# Side-chain swaps in a minibinder against archaeal NusA

The surface covered by the binder lay near the N-terminus of an archaeal NusA, a probable transcription termination protein. It comprised the target's first strand, the following helix with its mix of nonpolar and charged side chains, and a neighboring patch of strand and loops.

Target sequence: MKVKLDADKIRKIALFEKVTGAAALDCVESQNGRKLTFVVKEGEVGKAIGKNGRKIRKFRQMLGKSVDIVEHSENPGDFIANVFSSINVKNVEVIDSGEGKIAKVDVDNSEKGKAVGRNGWNIKRARELLARHHGFADVSLT

Starting minibinder, 63 residues: DPGEYRVVEVELEDEEGKTKTFTVQVPKDEPPSPDNFTVELDKEQTELFRKLRDKFNELLAAQ

A model of the two together, with the target as the first chain:
Amino acid sequence: MKVKLDADKIRKIALFEKVTGAAALDCVESQNGRKLTFVVKEGEVGKAIGKNGRKIRKFRQMLGKSVDIVEHSENPGDFIANVFSSINVKNVEVIDSGEGKIAKVDVDNSEKGKAVGRNGWNIKRARELLARHHGFADVSLT
Amino acid sequence: DPGEYRVVEVELEDEEGKTKTFTVQVPKDEPPSPDNFTVELDKEQTELFRKLRDKFNELLAAQ
């Protein structure tokens, strides 16, 4: 799967890698510009965080922004679980149709608000990341 | 011509001597630079791009 990176994303990825030593495959920005999410190479999240969170804290201070890390996975289900790491994902069903792949993510009703996030920030992020890295046309909660 | 960009190809050679080709969009009206391009990367291309970033930028600037 190819990911389109403009110069701004590449600069942020380069700074992330310089500060943390961890490899990043992508960087997406929230609608309001206040949060960045880095997709980090599988197995390198610990390197990105650093001992006692030292590296990620330094990186956040340098940017003056909120920063989330999502571990990359070649397995779509594992990647979806990583994107929704703050909640318990019970199951992921992939429906592949002529209109594209759709991820149906099973979460408890009590956690659906958290999965969507205020103003839908998290579900919008999930749709962007899943489209970019696994070619999903949509993501819905069930 | 609907876009402000032109497509160029940048070639990097991996450690095994194999050529990897990168599809790059650059502005029509500006010289290519590290600040004005868009590139499409798969997993293998991302690894090579990371290792050879300086060489990539050098070859891009020559476009």

All structures and outcomes here came from computational prediction and assessment of the interface, and none was measured.

In the starting model, the binder's third strand and the loop before it ran along the target's first strand. Binder Phe37, Val39 and Leu41 formed backbone hydrogen bonds with target Ala7, Leu5 and Val3, respectively, while the binder's helix lay over the adjoining surface. Each trial made a swap in the current lead, the best design up to that point, and was judged against it.

## Trial 1: Asp35Glu

Asp35Glu was computed to be strongly unfavorable. In the starting design, this binder loop residue formed a salt bridge with target Arg11. With glutamate there, the binder could not be placed confidently on the target. The swap kept the negative charge and added only a methylene group, which suggested that the reach of aspartate, or its influence on the loop's shape, mattered as well as its charge.

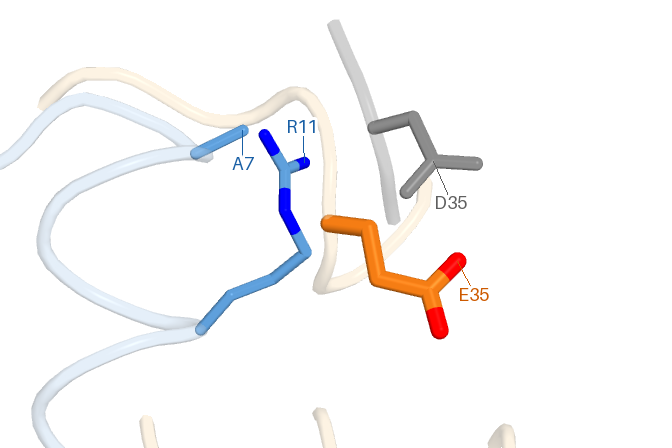
Asp35Glu laid onto the earlier design's pose, with the old side chain in gray, the new one in orange, and target Ala7 and Arg11 in blue. Dashes in these pictures mark polar contacts in a single prediction; the text goes by what most predictions agree on, which may be fewer bonds.

## Trial 2: Glu47Lys

The charge reversal Glu47Lys came out as highly unfavorable in the computation. Glu47, on the binder's helix, had paired with Lys41 in a target loop, and the variant gave no reliable bound arrangement. A lysine would remove that attraction and bring two positive charges together, a plausible reason for the result.

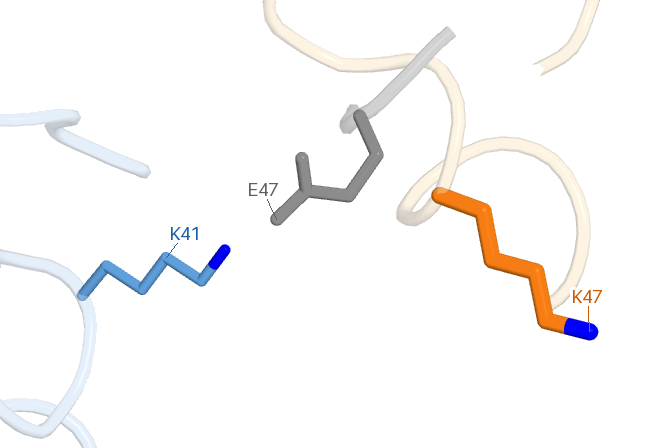
Glu47Lys on the binder, shown with target Lys41.

## Trial 3: Arg53Ala

For Arg53Ala, the computed effect was large and unfavorable. Arg53 had reached from the binder's helix to the target's helix, resting against Ala14 and forming a salt bridge with Glu17. Alanine has neither the length nor the charge to do the same, which may explain why the predicted placement became uncertain. The starting design remained the current lead.

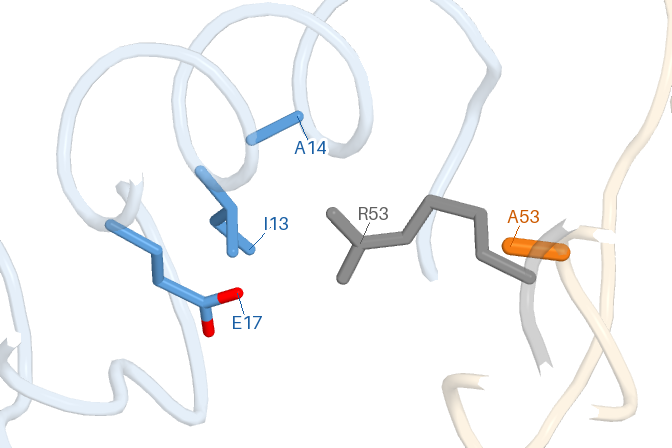
Arg53Ala superimposed on the earlier design's pose, beside target Ile13, Ala14 and Glu17.

## Trial 4: Lys20His

Lys20His was computed to be favorable, and the variant became the current lead. Position 20 sat on the binder's second strand, where neither lysine nor histidine made a consistent contact with the target.

New contacts appeared elsewhere. The backbone of binder Pro34 hydrogen-bonded to target Arg11, binder Lys43 packed against target Glu74, and binder Arg53 reached target Ile10. The swap may have subtly changed how the binder settled, but no contact at position 20 explained the gain.

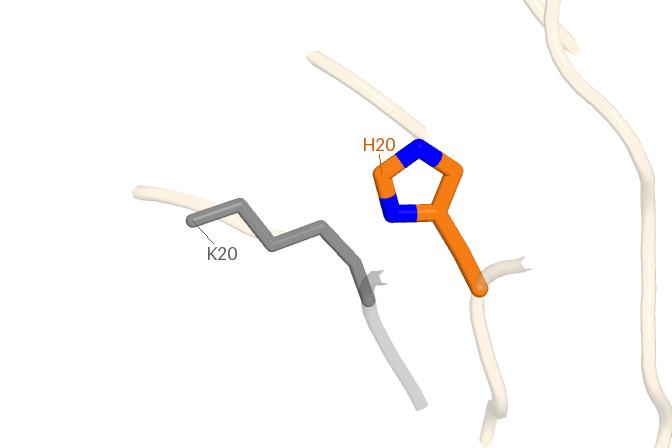
Lys20His on the binder, with no target residue near enough to be drawn.

## Trial 5: Glu47Trp

Computation rated Glu47Trp very unfavorable. The tryptophan spread from the binder's helix over target Ala23, Ala24, Leu25 and Lys41, but the salt bridge to Lys41 was gone. Binder Arg50 exchanged its contact with target Ala23 for one with Ile13, binder Arg53 left target Ala14, and binder Pro34 lost its hydrogen bond to target Arg11. Broader packing apparently could not make up for the missing charge pair and the disturbance elsewhere.

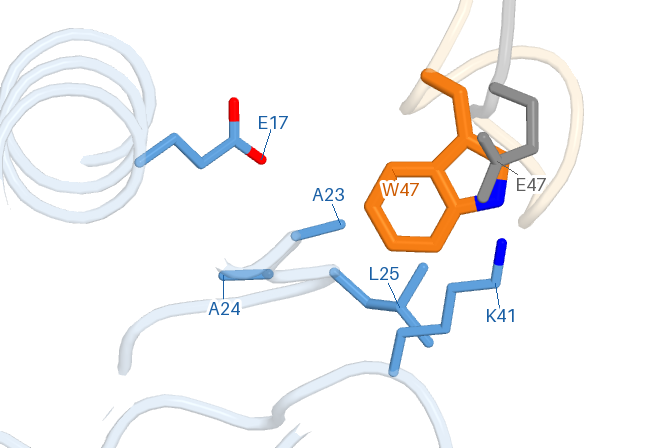
Glu47Trp among target Glu17, Ala23, Ala24, Leu25 and Lys41.

## Trial 6: Leu41Glu

Leu41Glu had a strongly unfavorable computed effect. Leu41, on the binder's third strand, had shared a backbone hydrogen bond with target Val3, and the variant yielded no trustworthy model of the complex. Glutamate has the same backbone groups, so that bond alone did not explain the outcome. The leucine side chain probably helped hold the strand in place, in nonpolar surroundings ill suited to a charge.

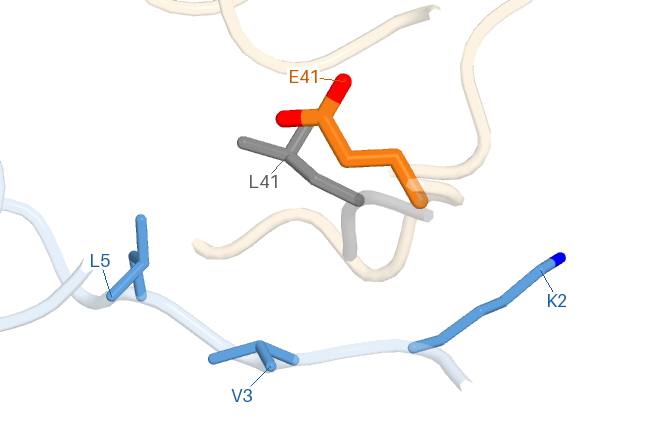
Leu41Glu overlaid on the earlier design's pose, near target Lys2, Val3 and Leu5.

## Trial 7: Lys43Asn

Lys43Asn was computed to be unfavorable and was not kept. Lys43, at the start of the binder's helix, had lain against target Glu74 and formed a salt bridge with it. Asparagine instead hydrogen-bonded to target His72 and Glu74 and touched Leu25. Farther along the helix, binder Arg53 lost its salt bridge to target Glu17. The neutral hydrogen bonds seemed an incomplete replacement for the lost charge pairs.

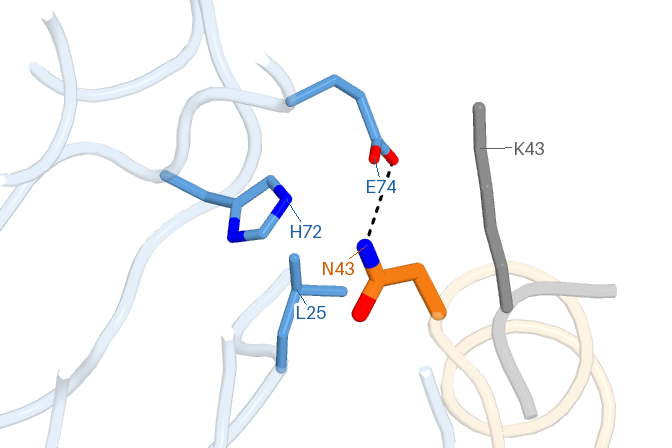
Lys43Asn with target Leu25, His72 and Glu74.

## Trial 8: Thr46His

With Thr46His, the computed change was strongly favorable. Thr46, on the binder's helix, had simply rested against target Leu25. Histidine preserved that packing and added a hydrogen bond to the Leu25 backbone. Binder Arg50 also gained a hydrogen bond to the backbone of target Ala24, while binder Lys43 stopped packing against target Glu74 but retained the salt bridge.

The imidazole ring reaches farther than threonine and offers both a flat face and polar nitrogens. That combination likely suited a patch where a nonpolar side chain lay beside accessible backbone. The current lead now carried Lys20His/Thr46His.

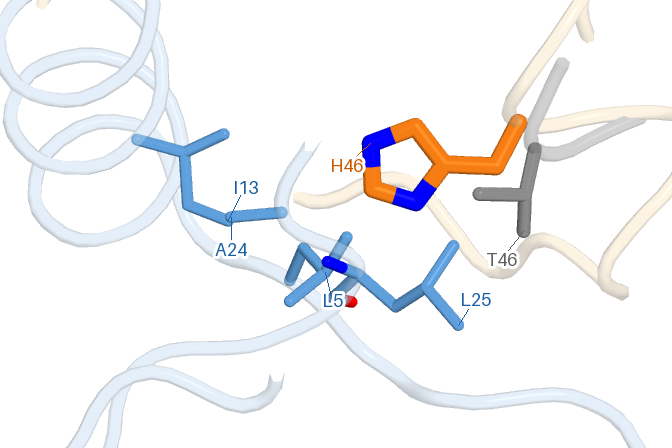
Thr46His alongside target Leu5, Ile13, Ala24 and Leu25.

## Trial 9: Arg53Met

Arg53Met was computed to be unfavorable by a wide margin. Methionine maintained the arginine's contact with target Ile10 but gave up both the packing against Ala14 and the salt bridge to Glu17. Binder Arg50 also lost touch with target Ala23.

Along the binder's third strand, Val39 met target Ile10, Glu40 formed a salt bridge with target Lys4, and Leu41 met target Leu5. These additions did not compensate, suggesting that position 53 needed a positive tip as well as a long chain.

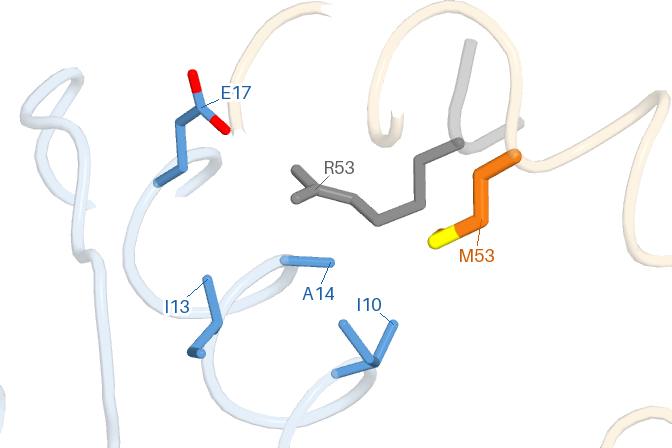
Arg53Met facing target Ile10, Ile13, Ala14 and Glu17.

## Trial 10: Leu41Asp

The computation found Leu41Asp highly unfavorable. Where leucine had supported backbone pairing with target Val3, aspartate left the binder without a well-defined position. Like glutamate, it replaced a nonpolar side chain with a charge, and its low preference for strands may have added to the cost.

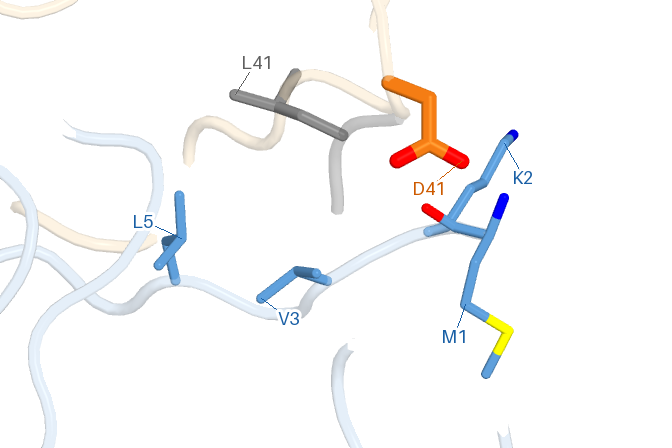
Leu41Asp placed on the earlier design's pose, with target Met1, Lys2, Val3 and Leu5.

## Trial 11: Leu41Ser

A large unfavorable effect was computed for Leu41Ser. The predicted complex was too uncertain to show whether the backbone bond to target Val3 survived. Because serine is neutral, added charge could not be the whole explanation at this binder position. Glutamate, aspartate and serine all removed leucine's hydrophobic bulk, making that the likelier common cause.

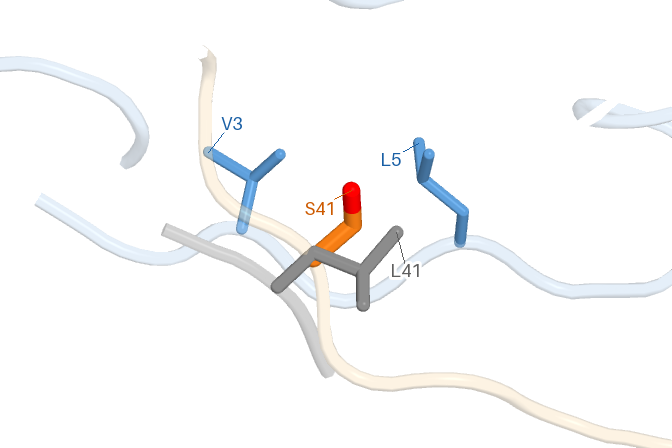
Leu41Ser next to target Val3 and Leu5.

## Trial 12: Arg53Val

Arg53Val proved very unfavorable in the calculation. The arginine's contacts with target Ile10, Ala14 and Glu17 gave way to a model with no dependable docking position. Valine is short and uncharged, so it presumably could not span that stretch of the target's helix or pair with Glu17. Its branching near the backbone also tends to fit helices poorly.

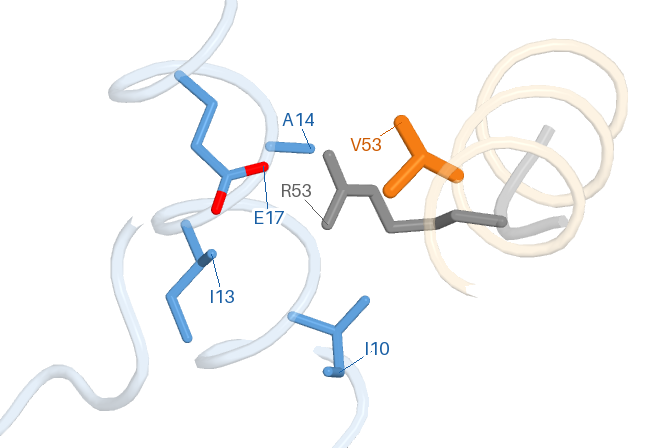
Arg53Val mapped onto the earlier design's pose, opposite target Ile10, Ile13, Ala14 and Glu17.

## Trial 13: Phe49Val

Phe49Val was computed to be strongly unfavorable. Phe49 had extended from the binder's helix onto target Ile10, which binder Phe37 and Arg53 also touched. With valine, the prediction did not settle on a convincing complex. Removing the aromatic ring probably left a gap in this hydrophobic cluster, and it may also have loosened the binder's own packing.

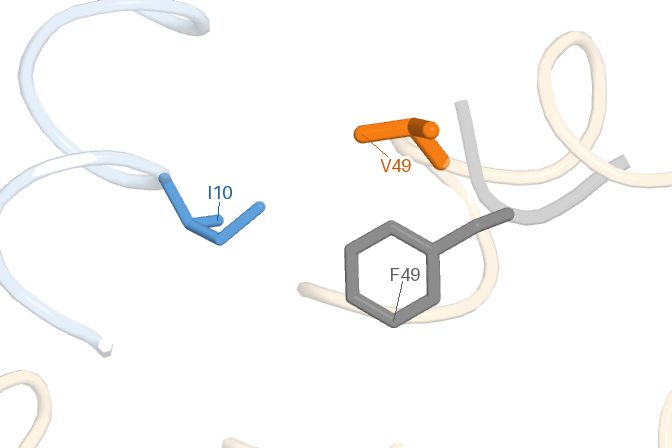
Phe49Val laid over the earlier design's pose, with target Ile10.

## Trial 14: Arg53Ser

The computed outcome of Arg53Ser was heavily unfavorable. Serine held no lasting contact with the target, abandoning Ile10, Ala14 and Glu17. As with methionine, binder Arg50 left target Ala23, while binder Val39, Glu40 and Leu41 picked up target Ile10, Lys4 and Leu5, respectively. Small, branched, long nonpolar and polar replacements had now all fared badly here, consistent with a need for arginine's combination of reach and charge.

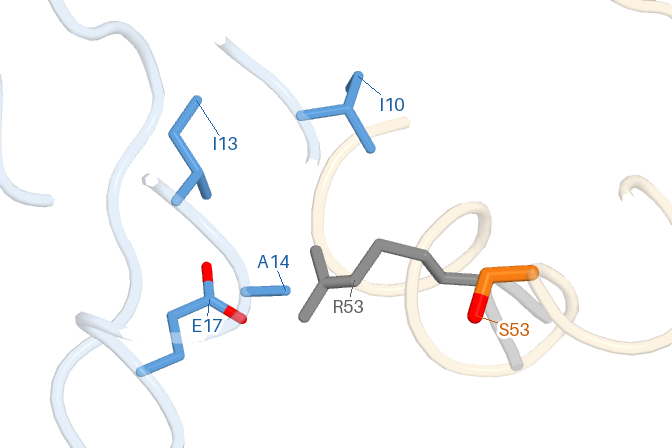
Arg53Ser shown against target Ile10, Ile13, Ala14 and Glu17.

## Trial 15: Glu47Gly

Glu47Gly registered as sharply unfavorable in the computation. It deleted the side chain that had paired with target Lys41, and the binder's placement became unreliable. Glycine may also have weakened the binder's helix, but the feature it shared with lysine and tryptophan was the loss of the negative charge, the simplest reading of all three results.

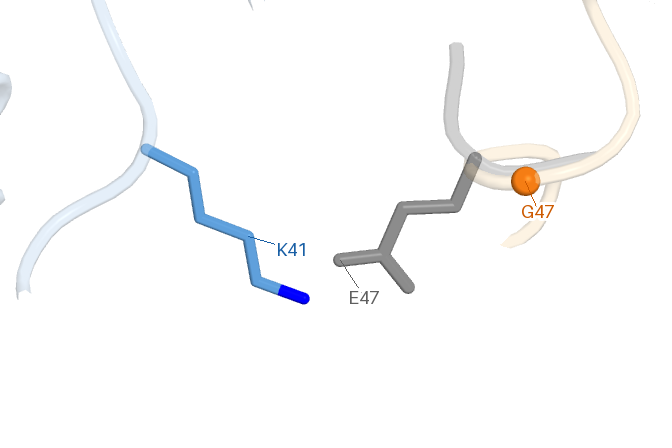
Glu47Gly set onto the earlier design's pose, near target Lys41.

## Trial 16: Gln45Asp

Gln45Asp was computed to be unfavorable. Gln45, on the binder's helix, had only grazed target Lys2, whereas aspartate formed a salt bridge with it. Binder Val39 and Leu41 also gained packing against target Ile10 and Leu5, respectively. These added contacts did not explain the decline, a reminder that a new salt bridge need not improve a design. The current lead stayed as it was.

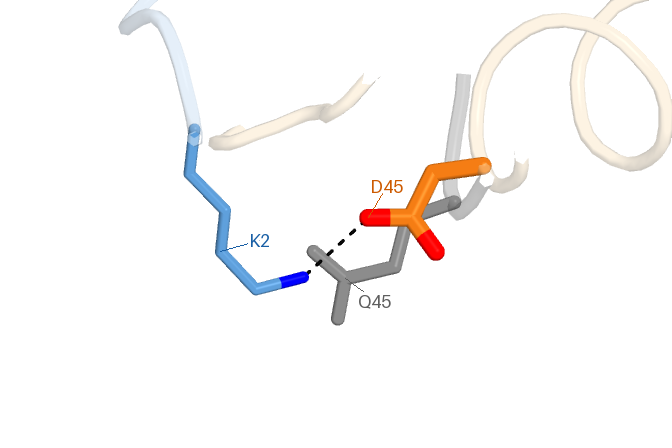
Gln45Asp on the binder, beside target Lys2.

## The final design: Lys20His/Thr46His

The best design overall carried Lys20His/Thr46His. It was computed to be far more favorable than the start, and its interface was predicted with confidence.

Final sequence: DPGEYRVVEVELEDEEGKTHTFTVQVPKDEPPSPDNFTVELDKEQHELFRKLRDKFNELLAAQ

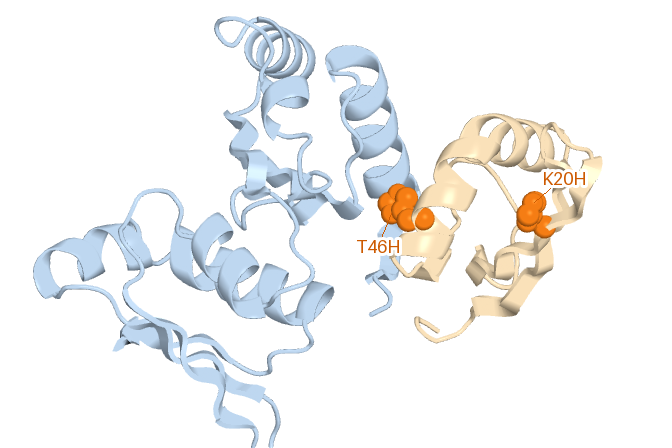
The whole final complex, with the target in pale blue, the binder in pale orange, and the Lys20His/Thr46His side chains as orange spheres.

## What this target wanted from a binder

The favored models paired binder Phe37, Val39 and Leu41 backbone to backbone with target Ala7, Leu5 and Val3. Hydrophobic bulk appeared to support this arrangement: the predictions preferred leucine at binder position 41 to acidic or small polar residues, and phenylalanine to valine at position 49, over target Ile10.

Around that center, they favored complementary charges of suitable length. Binder Asp35 paired with target Arg11, binder Lys43 with target Glu74, binder Glu47 with target Lys41, and binder Arg50 and Arg53 with target Glu17, although Arg50 was never varied. At binder position 46 they favored histidine, which could both pack against target Leu25 and hydrogen-bond to its backbone. Histidine was also preferred at binder position 20, for no clear structural reason.

The predictions argued against lengthening binder Asp35, placing aspartate at position 45, stripping hydrophobic bulk from positions 41 and 49, or trading an established salt bridge for neutral contacts. They most favored adding a hydrogen bond to the target's backbone while leaving the strand pairing, hydrophobic cluster and charge pairs intact.